This site asks a binder to do two kinds of chemistry at once: satisfy the backbone hydrogen bonds of an exposed strand, and cover a largely hydrophobic patch beside it that has polar and charged side chains at its rim. The target is an alcohol dehydrogenase catalytic domain-containing protein from Actinomycetes, possibly just one domain of it.

Target sequence: MQIKAAVLRAADGPYRIEDVELPAPRAGQVLVRIAGAGLCHTDLLPRVPGFLAAPPIITGHEGSGVVEAVGPDVTDLVPGDHVVLSFDSCGHCANCLAGHPAYCETFFPRNLTGHDPDGEQPVLDDGGAAIAARWFGQSSFASHSVVAARNAVKWRPAASA

Starting minibinder, 70 residues: GIKELKRRIRRVLTSIEGVEDVEIKINGNTLPIRVPSKKGLKIFLTVDEDDDEEDIEIKLQLIKLMAENF

Predicted structure:
């Protein structure tokens, strides 16, 4: 689907709003319409000379929004659910299985490169060139994001409401 | 100082259509600053004591860009 994103094309360059092609959610993924985006210093790291994540890239790691569509095998989320987006983790290493996903054995390549080390369907610019869009598994400086369902944490209203 | 920084941030944020007065917190007590966009996107700006002038300018440019387009 075509979406709008804030793209950084060079480390010392401006951010620009671009139309980009977002892939459909594959198995275990969800499509989230971004309704909130946090911006902090971490999202500027690809501007640091020699940082391992390289432009062209979409950053943003503090996204929240509403599930718009679910991929195959997603059972815990449905369209209309309100979610907060977490950092990425593999879900199957010893640290993830022990309930410590912040210590995921592949945390660094999953969160700080703009790519998924297990492979990703590319986000494409209008010329068909790939843009890095797996910043913390989300790249939330966009109108929409495709994320692993395990990283979309359902927001629930207070039970006494 | 912190007061001048808050005035600068407020000046940029109030230049965005539909943004009213905002509360800004800095220096370890920084709360997200809500910046409503034209399209209903909520943007939470965090500025900490370690941000230099370039970091702040870039954050403000991003906020404005996103608020105007999302």
């Amino acid at each position: 689907m075509q979406i709008k994103a804030a793209v950084l094309r060079a480390a010392d360059g401006p951010y620009r709003i671009e139309d980009v092609e977002l892939p459909a959610p594959r198995a275990g993924q969800v499509l989230v319409r971004i309704a909130g985006a946090g911006l902090c210093h971490t999202d500027l790291l690809p501007r640091v000379p020699g940082f391992l994540a390289a432009p062209p890239i979409i950053t943003g790691h503090e996204g929240s929004g509403v599930v718009e569509a679910v991929g195959p095998d997603v059972t815990d989320l449905v369209p209309g659910d309100h979610v907060v987006l977490s950092f990425d983790s593999c879900g199957h290493c010893a640290n993830c299985l022990a309930g410590h996903p912040a210590y995921c054995e592949t945390f660094f390549p999953r969160n700080l490169t703009g790519h998924d080390p297990d492979g990703e369907q590319p986000v494409l610019d209008d010329g068909g060139a790939a843009i890095a869009a797996r910043w913390f598994g989300q790249s939330s400086f966009a109108s929409h994001s495709v994320v692993a369902a395990r990283n979309a944490v359902k927001w629930r209203p207070a039970a006494s409401a | 100082g912190i007061k001048e920084l808050k005035r600068r941030i407020r000046r940029v944020l109030t230049s965005i259509e539909g943004v009213e007065d905002v509360e800004i917190k800095i220096n370890g007590n920084t709360l997200p600053i809500r910046v409503p966009s034209k399209k209903g996107l909520k943007i939470f700006l965090t500025v900490d004591e370690d941000d230099d002038e370039e970091d702040i300018e870039i954050k403000l440019q991003l906020i404005k860009l996103m608020a105007e387009n999302f």

All structures and binding effects here are computed, not measured. The binder lays its third strand along the target's strand and its second helix across the patch. Each trial modifies the running best, and its substitutions are kept only if the predicted effect is positive.

## Trial 1: K59V and L65Y

In the binder's second helix, Lys59 touches target Leu39, Cys40, His41 and Leu44, while Leu65 touches target Tyr15, Arg16 and Ile17. The predicted effect of replacing both is negative. The valine keeps only Leu39 and Leu44, and the tyrosine loses Arg16. Either loss could be responsible.

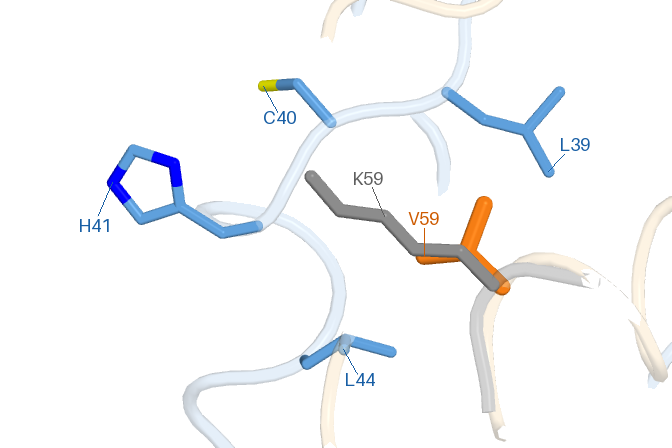
K59V beside target Leu39, Cys40, His41 and Leu44, with the old side chain gray, the new one orange and target residues blue. Each close-up shows one of several predicted models, with close polar atoms joined by dashes; the text counts only contacts that most of the models share.

## Trial 2: K59V

This time only binder Lys59, which spans target Leu39, Cys40, His41 and Leu44, changes. The predicted effect is neutral. Valine again reaches just the two leucines, and its being tolerated points to L65Y as the likely liability in trial 1.

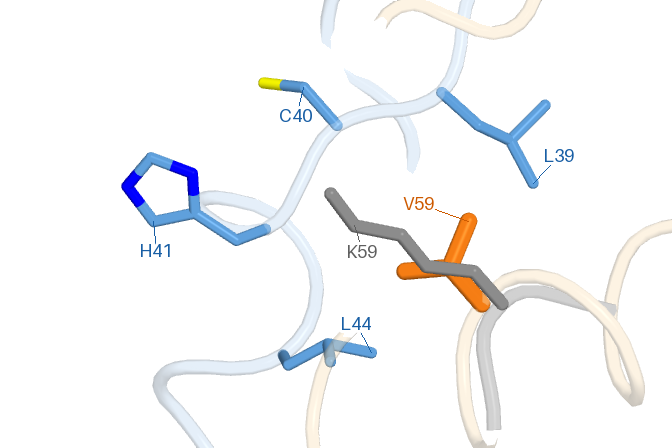
K59V with target Leu39, Cys40, His41 and Leu44.

## Trial 3: L45H and L65F

Binder Leu45, in the third strand, grazes target Leu39, and binder Leu65 lies against target Tyr15, Arg16 and Ile17. The pair has a strongly negative predicted effect. The binder can no longer be placed reliably, so no contacts reveal which substitution is responsible.

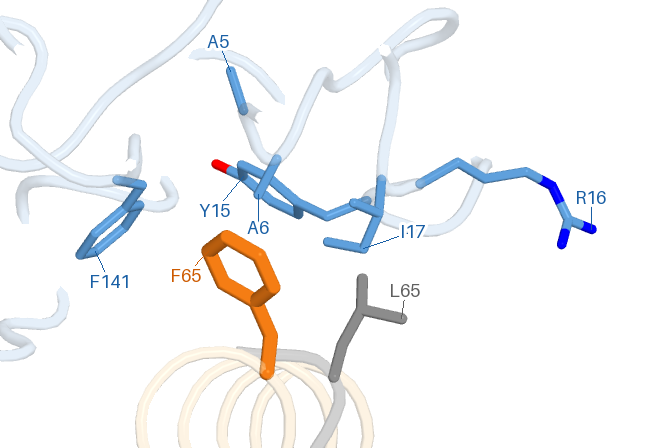
L65F near target Tyr15, Arg16 and Ile17.

## Trial 4: M66W and F70Y

The binder's helical Met66 touches target Phe141, and its terminal Phe70 sits among target Lys4, Ala5, Ile17, Phe141 and Ala142. Here the predicted effect is strongly negative, and the binding geometry becomes uncertain. One or both larger side chains may not fit.

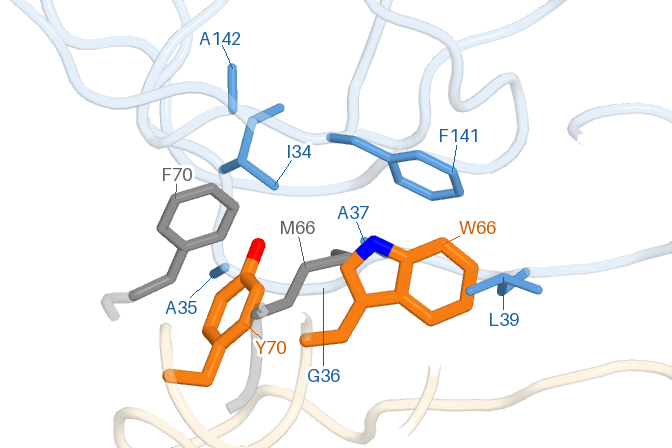
M66W and F70Y laid onto the earlier design's pose, near target Leu39, Phe141 and Ala142.

## Trial 5: T46V

Thr46, in the binder's third strand, makes a backbone hydrogen bond with target Leu39. Valine has a negligible predicted effect. It keeps that bond, probably because the bond needs no side-chain hydroxyl, and adds a contact with target Cys40 without evident benefit.

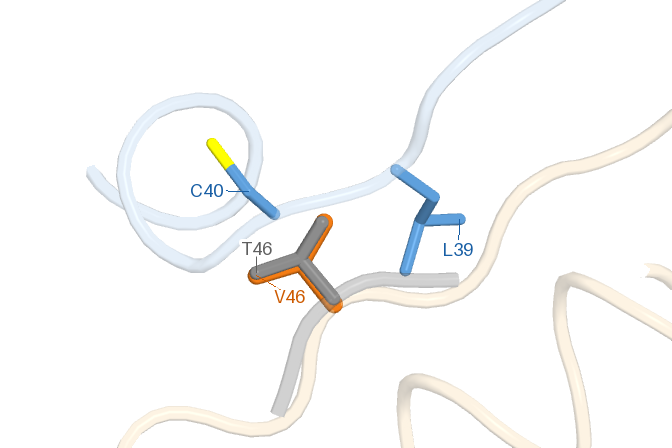
T46V beside target Leu39 and Cys40.

## Trial 6: L41S and F70D

Leu41 on the binder's strand covers target Ile34, Ala35 and Gly36, while binder Phe70 nestles near target Ile17 and Phe141. Making both polar has a large negative predicted effect. No dependable arrangement remains, plausibly because hydrophobic burial is lost, though the two contributions cannot be separated.

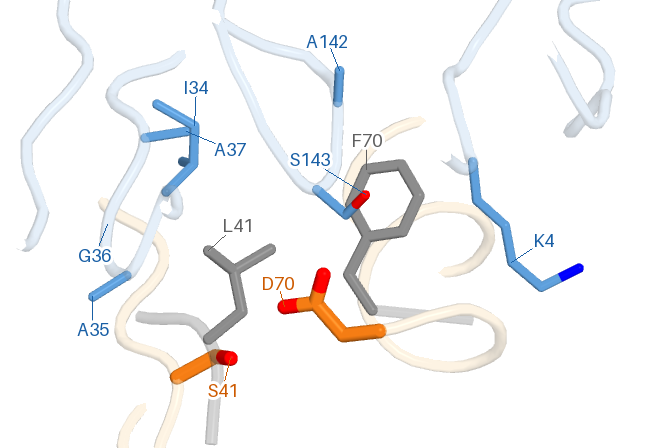
F70D and L41S near target Lys4, Ile34, Ala35, Gly36 and Ala142.

## Trial 7: D51S and I58W

The binder's loop residue Asp51 hydrogen-bonds to target His41, and its helical Ile58 touches target Tyr15, Leu44 and Arg47. The predicted effect comes out neutral. Tryptophan extends to target Pro14, serine makes no lasting contact, and binder Asp55 takes over the bond to His41. Gains and losses may cancel.

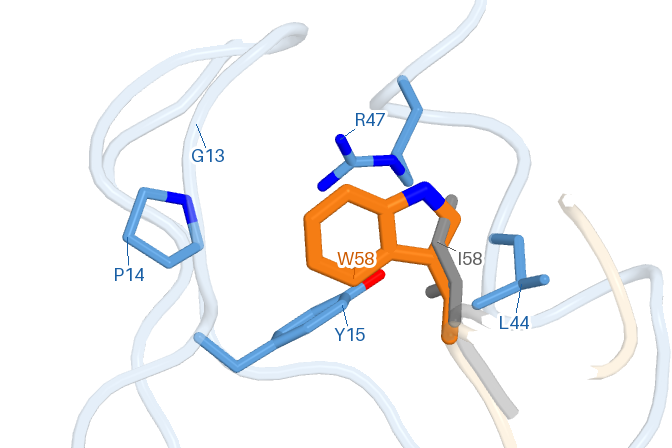
I58W among target Pro14, Tyr15, Leu44 and Arg47.

## Trial 8: I43W and L62Y

The binder's strand residue Ile43 brushes target Ala37, and its helical Leu62 rests on target Tyr15 and Leu39. The predicted effect is sharply negative. Yet both rings reach target Phe141, and the tyrosine also touches target Ala6 and hydrogen-bonds to target Thr59. Binder Phe70 loses target Ala5 and Phe141, suggesting that the added bulk displaces existing packing.

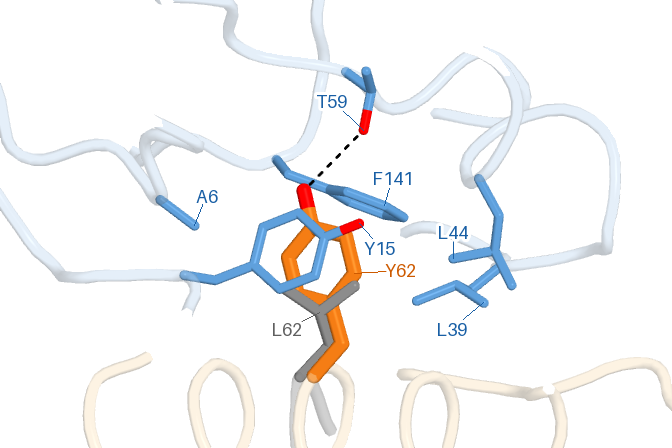
L62Y among target Ala6, Tyr15, Leu39, Thr59 and Phe141.

## Trial 9: L45T

Binder Leu45 makes only glancing contact with target Leu39. With threonine, the predicted effect is strongly positive, and this becomes the running best. Thr45 both presses against Leu39 and hydrogen-bonds to its backbone. Binder Thr46 loses its own bond to Leu39, and binder Asp55 replaces Asp51 as the partner of target His41. A small, strand-favoring residue with a hydroxyl probably suits this exposed backbone.

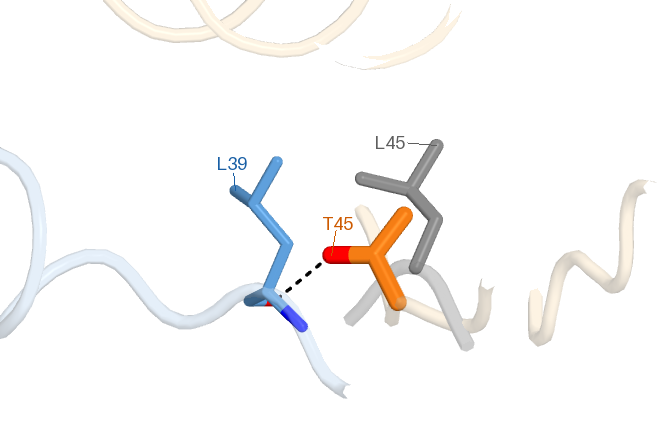
L45T beside target Leu39.

## Trial 10: F44V and T45F

Binder Phe44 pairs with the backbone of target Ala37 and Leu39 and lies over Ala37 and Gly38, while binder Thr45 bonds to Leu39. Replacing them has a negative predicted effect. Val44 keeps the backbone bonds but loses the packing, and Phe45 touches Leu39 without the hydrogen bond. Either loss may matter.

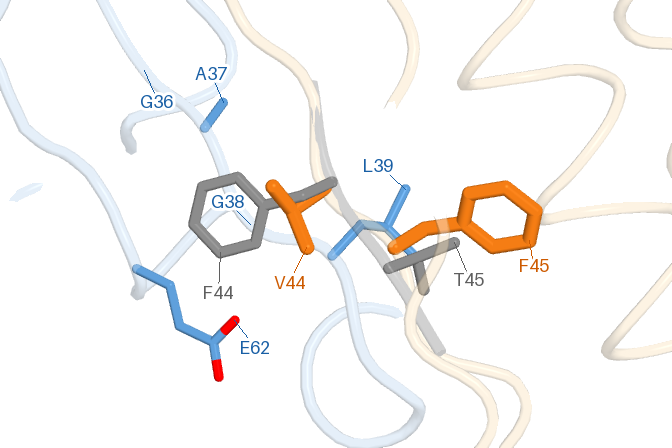
F44V and T45F along target Ala37, Gly38 and Leu39.

## Trial 11: E20K and S37A

Glu20 and Ser37, in the binder's first and second strands, have no lasting contact with the target. The predicted effect is positive, so both substitutions join L45T in the running best. Neither new residue engages the target either, and contacts do not explain the gain.

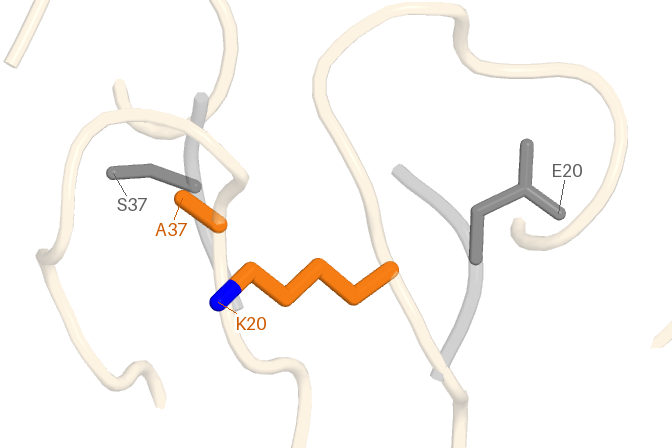
E20K and S37A, with no target residue close enough to draw.

## Trial 12: T45M and F70W

Binder Thr45 bonds to target Leu39, and binder Phe70 contacts target Lys4, Ala5, Ile17, Phe141 and Ala142. A strongly negative predicted effect follows. Tryptophan keeps those neighbors, adds target Ser143 and bonds to the Ala142 backbone, but methionine only skims Leu39. Binder Leu41 also loses target Ile34 and Gly36. Losing the threonine's bond is a plausible cause, although the tryptophan may contribute.

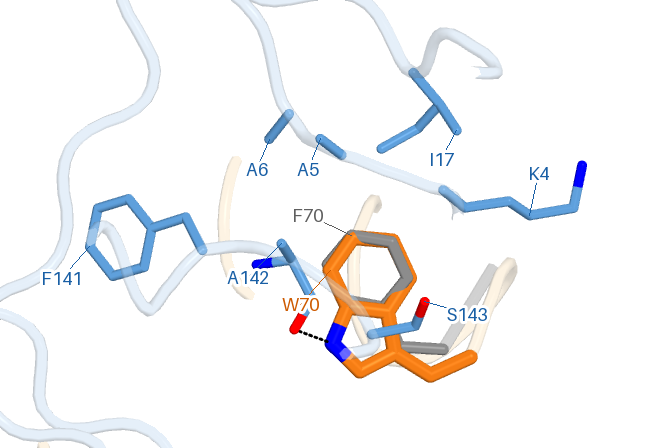
F70W among target Lys4, Ala5, Ile17, Phe141, Ala142 and Ser143.

## Trial 13: K59F

In the running best, binder Lys59 only brushes target Leu39, Cys40 and His41. Phenylalanine's predicted effect is neutral. The ring settles against all three and target Leu44, but binder Ile58, Met66 and Phe70 each lose a contact, perhaps offsetting the gain.

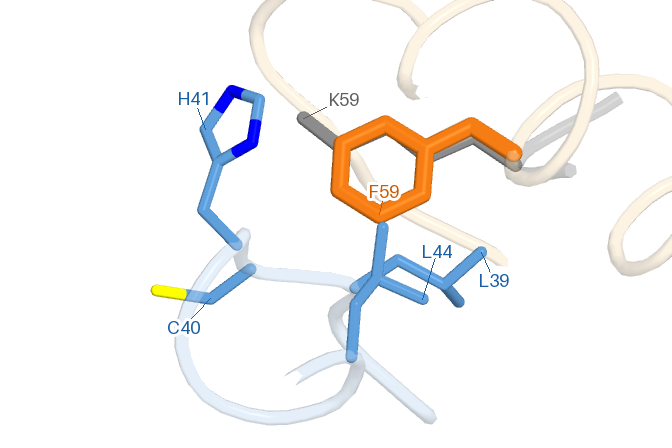
K59F against target Leu39, Cys40, His41 and Leu44.

## Trial 14: P36E and K59F

Pro36, in the binder's second strand, has no stable target partner, and binder Lys59 lightly touches target Leu39, Cys40 and His41. Together the substitutions have a positive predicted effect and enter the running best. Phe59 packs as in trial 13, now without the losses elsewhere, while Glu36 stays off the interface. The comparison implicates P36E, perhaps because removing proline relaxes the strand.

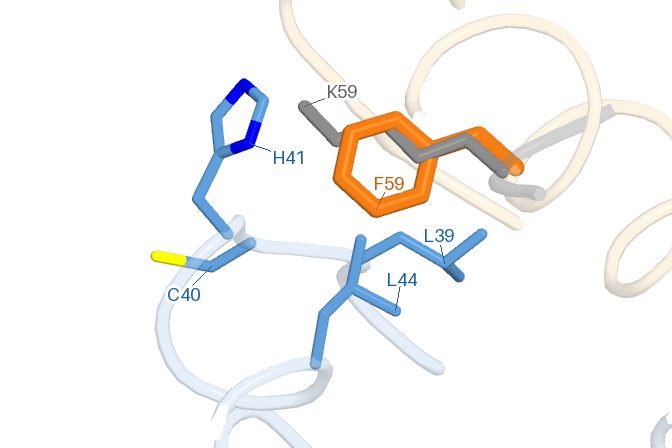
K59F with target Leu39, Cys40, His41 and Leu44.

## Trial 15: E36Q and K42E

Binder Glu36 lacks a target partner, whereas binder Lys42 makes backbone bonds with target Ala35 and Ala37. There is no appreciable predicted effect. Gln36 remains off the interface and Glu42 keeps both bonds, although the binder loses some contacts to target His41 and Arg47. A negative charge at binder position 36 seems dispensable.

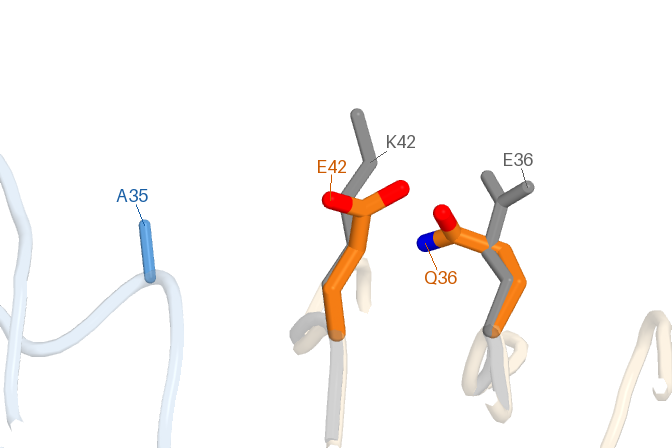
K42E and E36Q, with target Ala35.

## Trial 16: K42H and D52E

Binder Lys42 pairs with target Ala35 and Ala37, and the binder's loop residue Asp52 makes no persistent contact. Again the predicted effect is neutral. Glu52 gains no partner and His42 preserves the pairing, consistent with a role played mainly by the backbone.

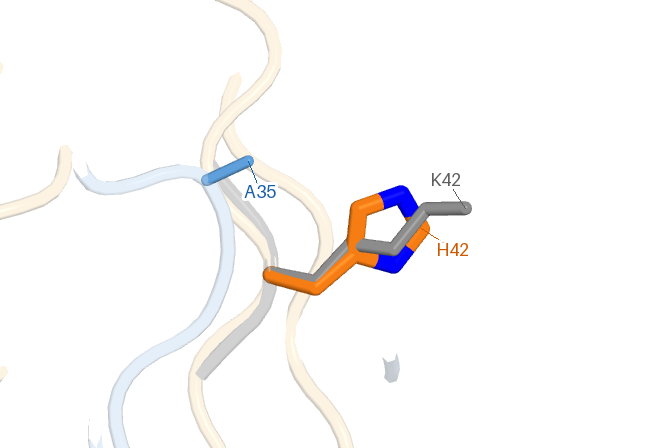
K42H beside target Ala35.

## Trial 17: K42P

Proline replaces binder Lys42, whose backbone bonds to target Ala35 and Ala37. The predicted effect is negative. Pro42 touches target Gly36 and keeps the Ala37 bond but loses the one to Ala35. Proline has no amide hydrogen to donate, which likely explains why it fares worse than glutamate or histidine.

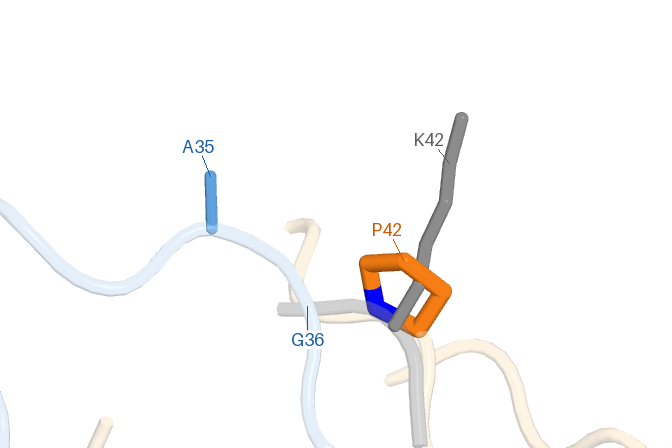
K42P beside target Ala35 and Gly36.

## What the target wants

The overall best design comes from trial 14 and carries E20K, P36E, S37A, L45T and K59F. Relative to the start, their predicted effect is strongly positive.

Final sequence: GIKELKRRIRRVLTSIEGVKDVEIKINGNTLPIRVEAKKGLKIFTTVDEDDDEEDIEIFLQLIKLMAENF

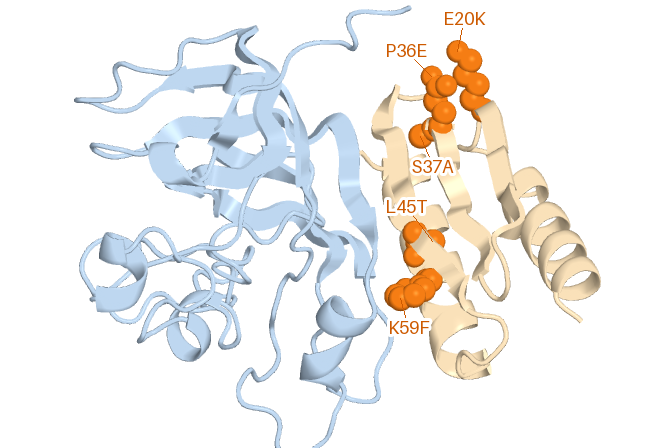
The final complex, with the target pale blue, the binder pale orange and side chains that differ from the start as orange spheres.

The predictions favor a binder strand whose positions 42 and 44 pair with the backbone of target Ala35, Ala37 and Leu39, flanked by hydrophobic Leu41 and by threonine at 45, the clearest single gain. Binder position 42 accepts varied side chains but appears to need its amide hydrogen.

Along the binder's helix and tail, they favor hydrophobic residues at 58, 59, 62, 65, 66 and 70, covering target Tyr15, Ile17, Leu39, Leu44 and Phe141. At the modelled rim, binder Asp51 and Asp55 hydrogen-bond to target His41 and binder Glu54 forms a salt bridge with target Arg47, though these contacts appear less critical.

The predictions disfavor proline at binder position 42. With less certainty, since the substitutions came in pairs, they also disfavor large residues at 45, aromatics at 65, making both 41 and 70 polar, and extra bulk at 43 with 62 or at 66 with 70.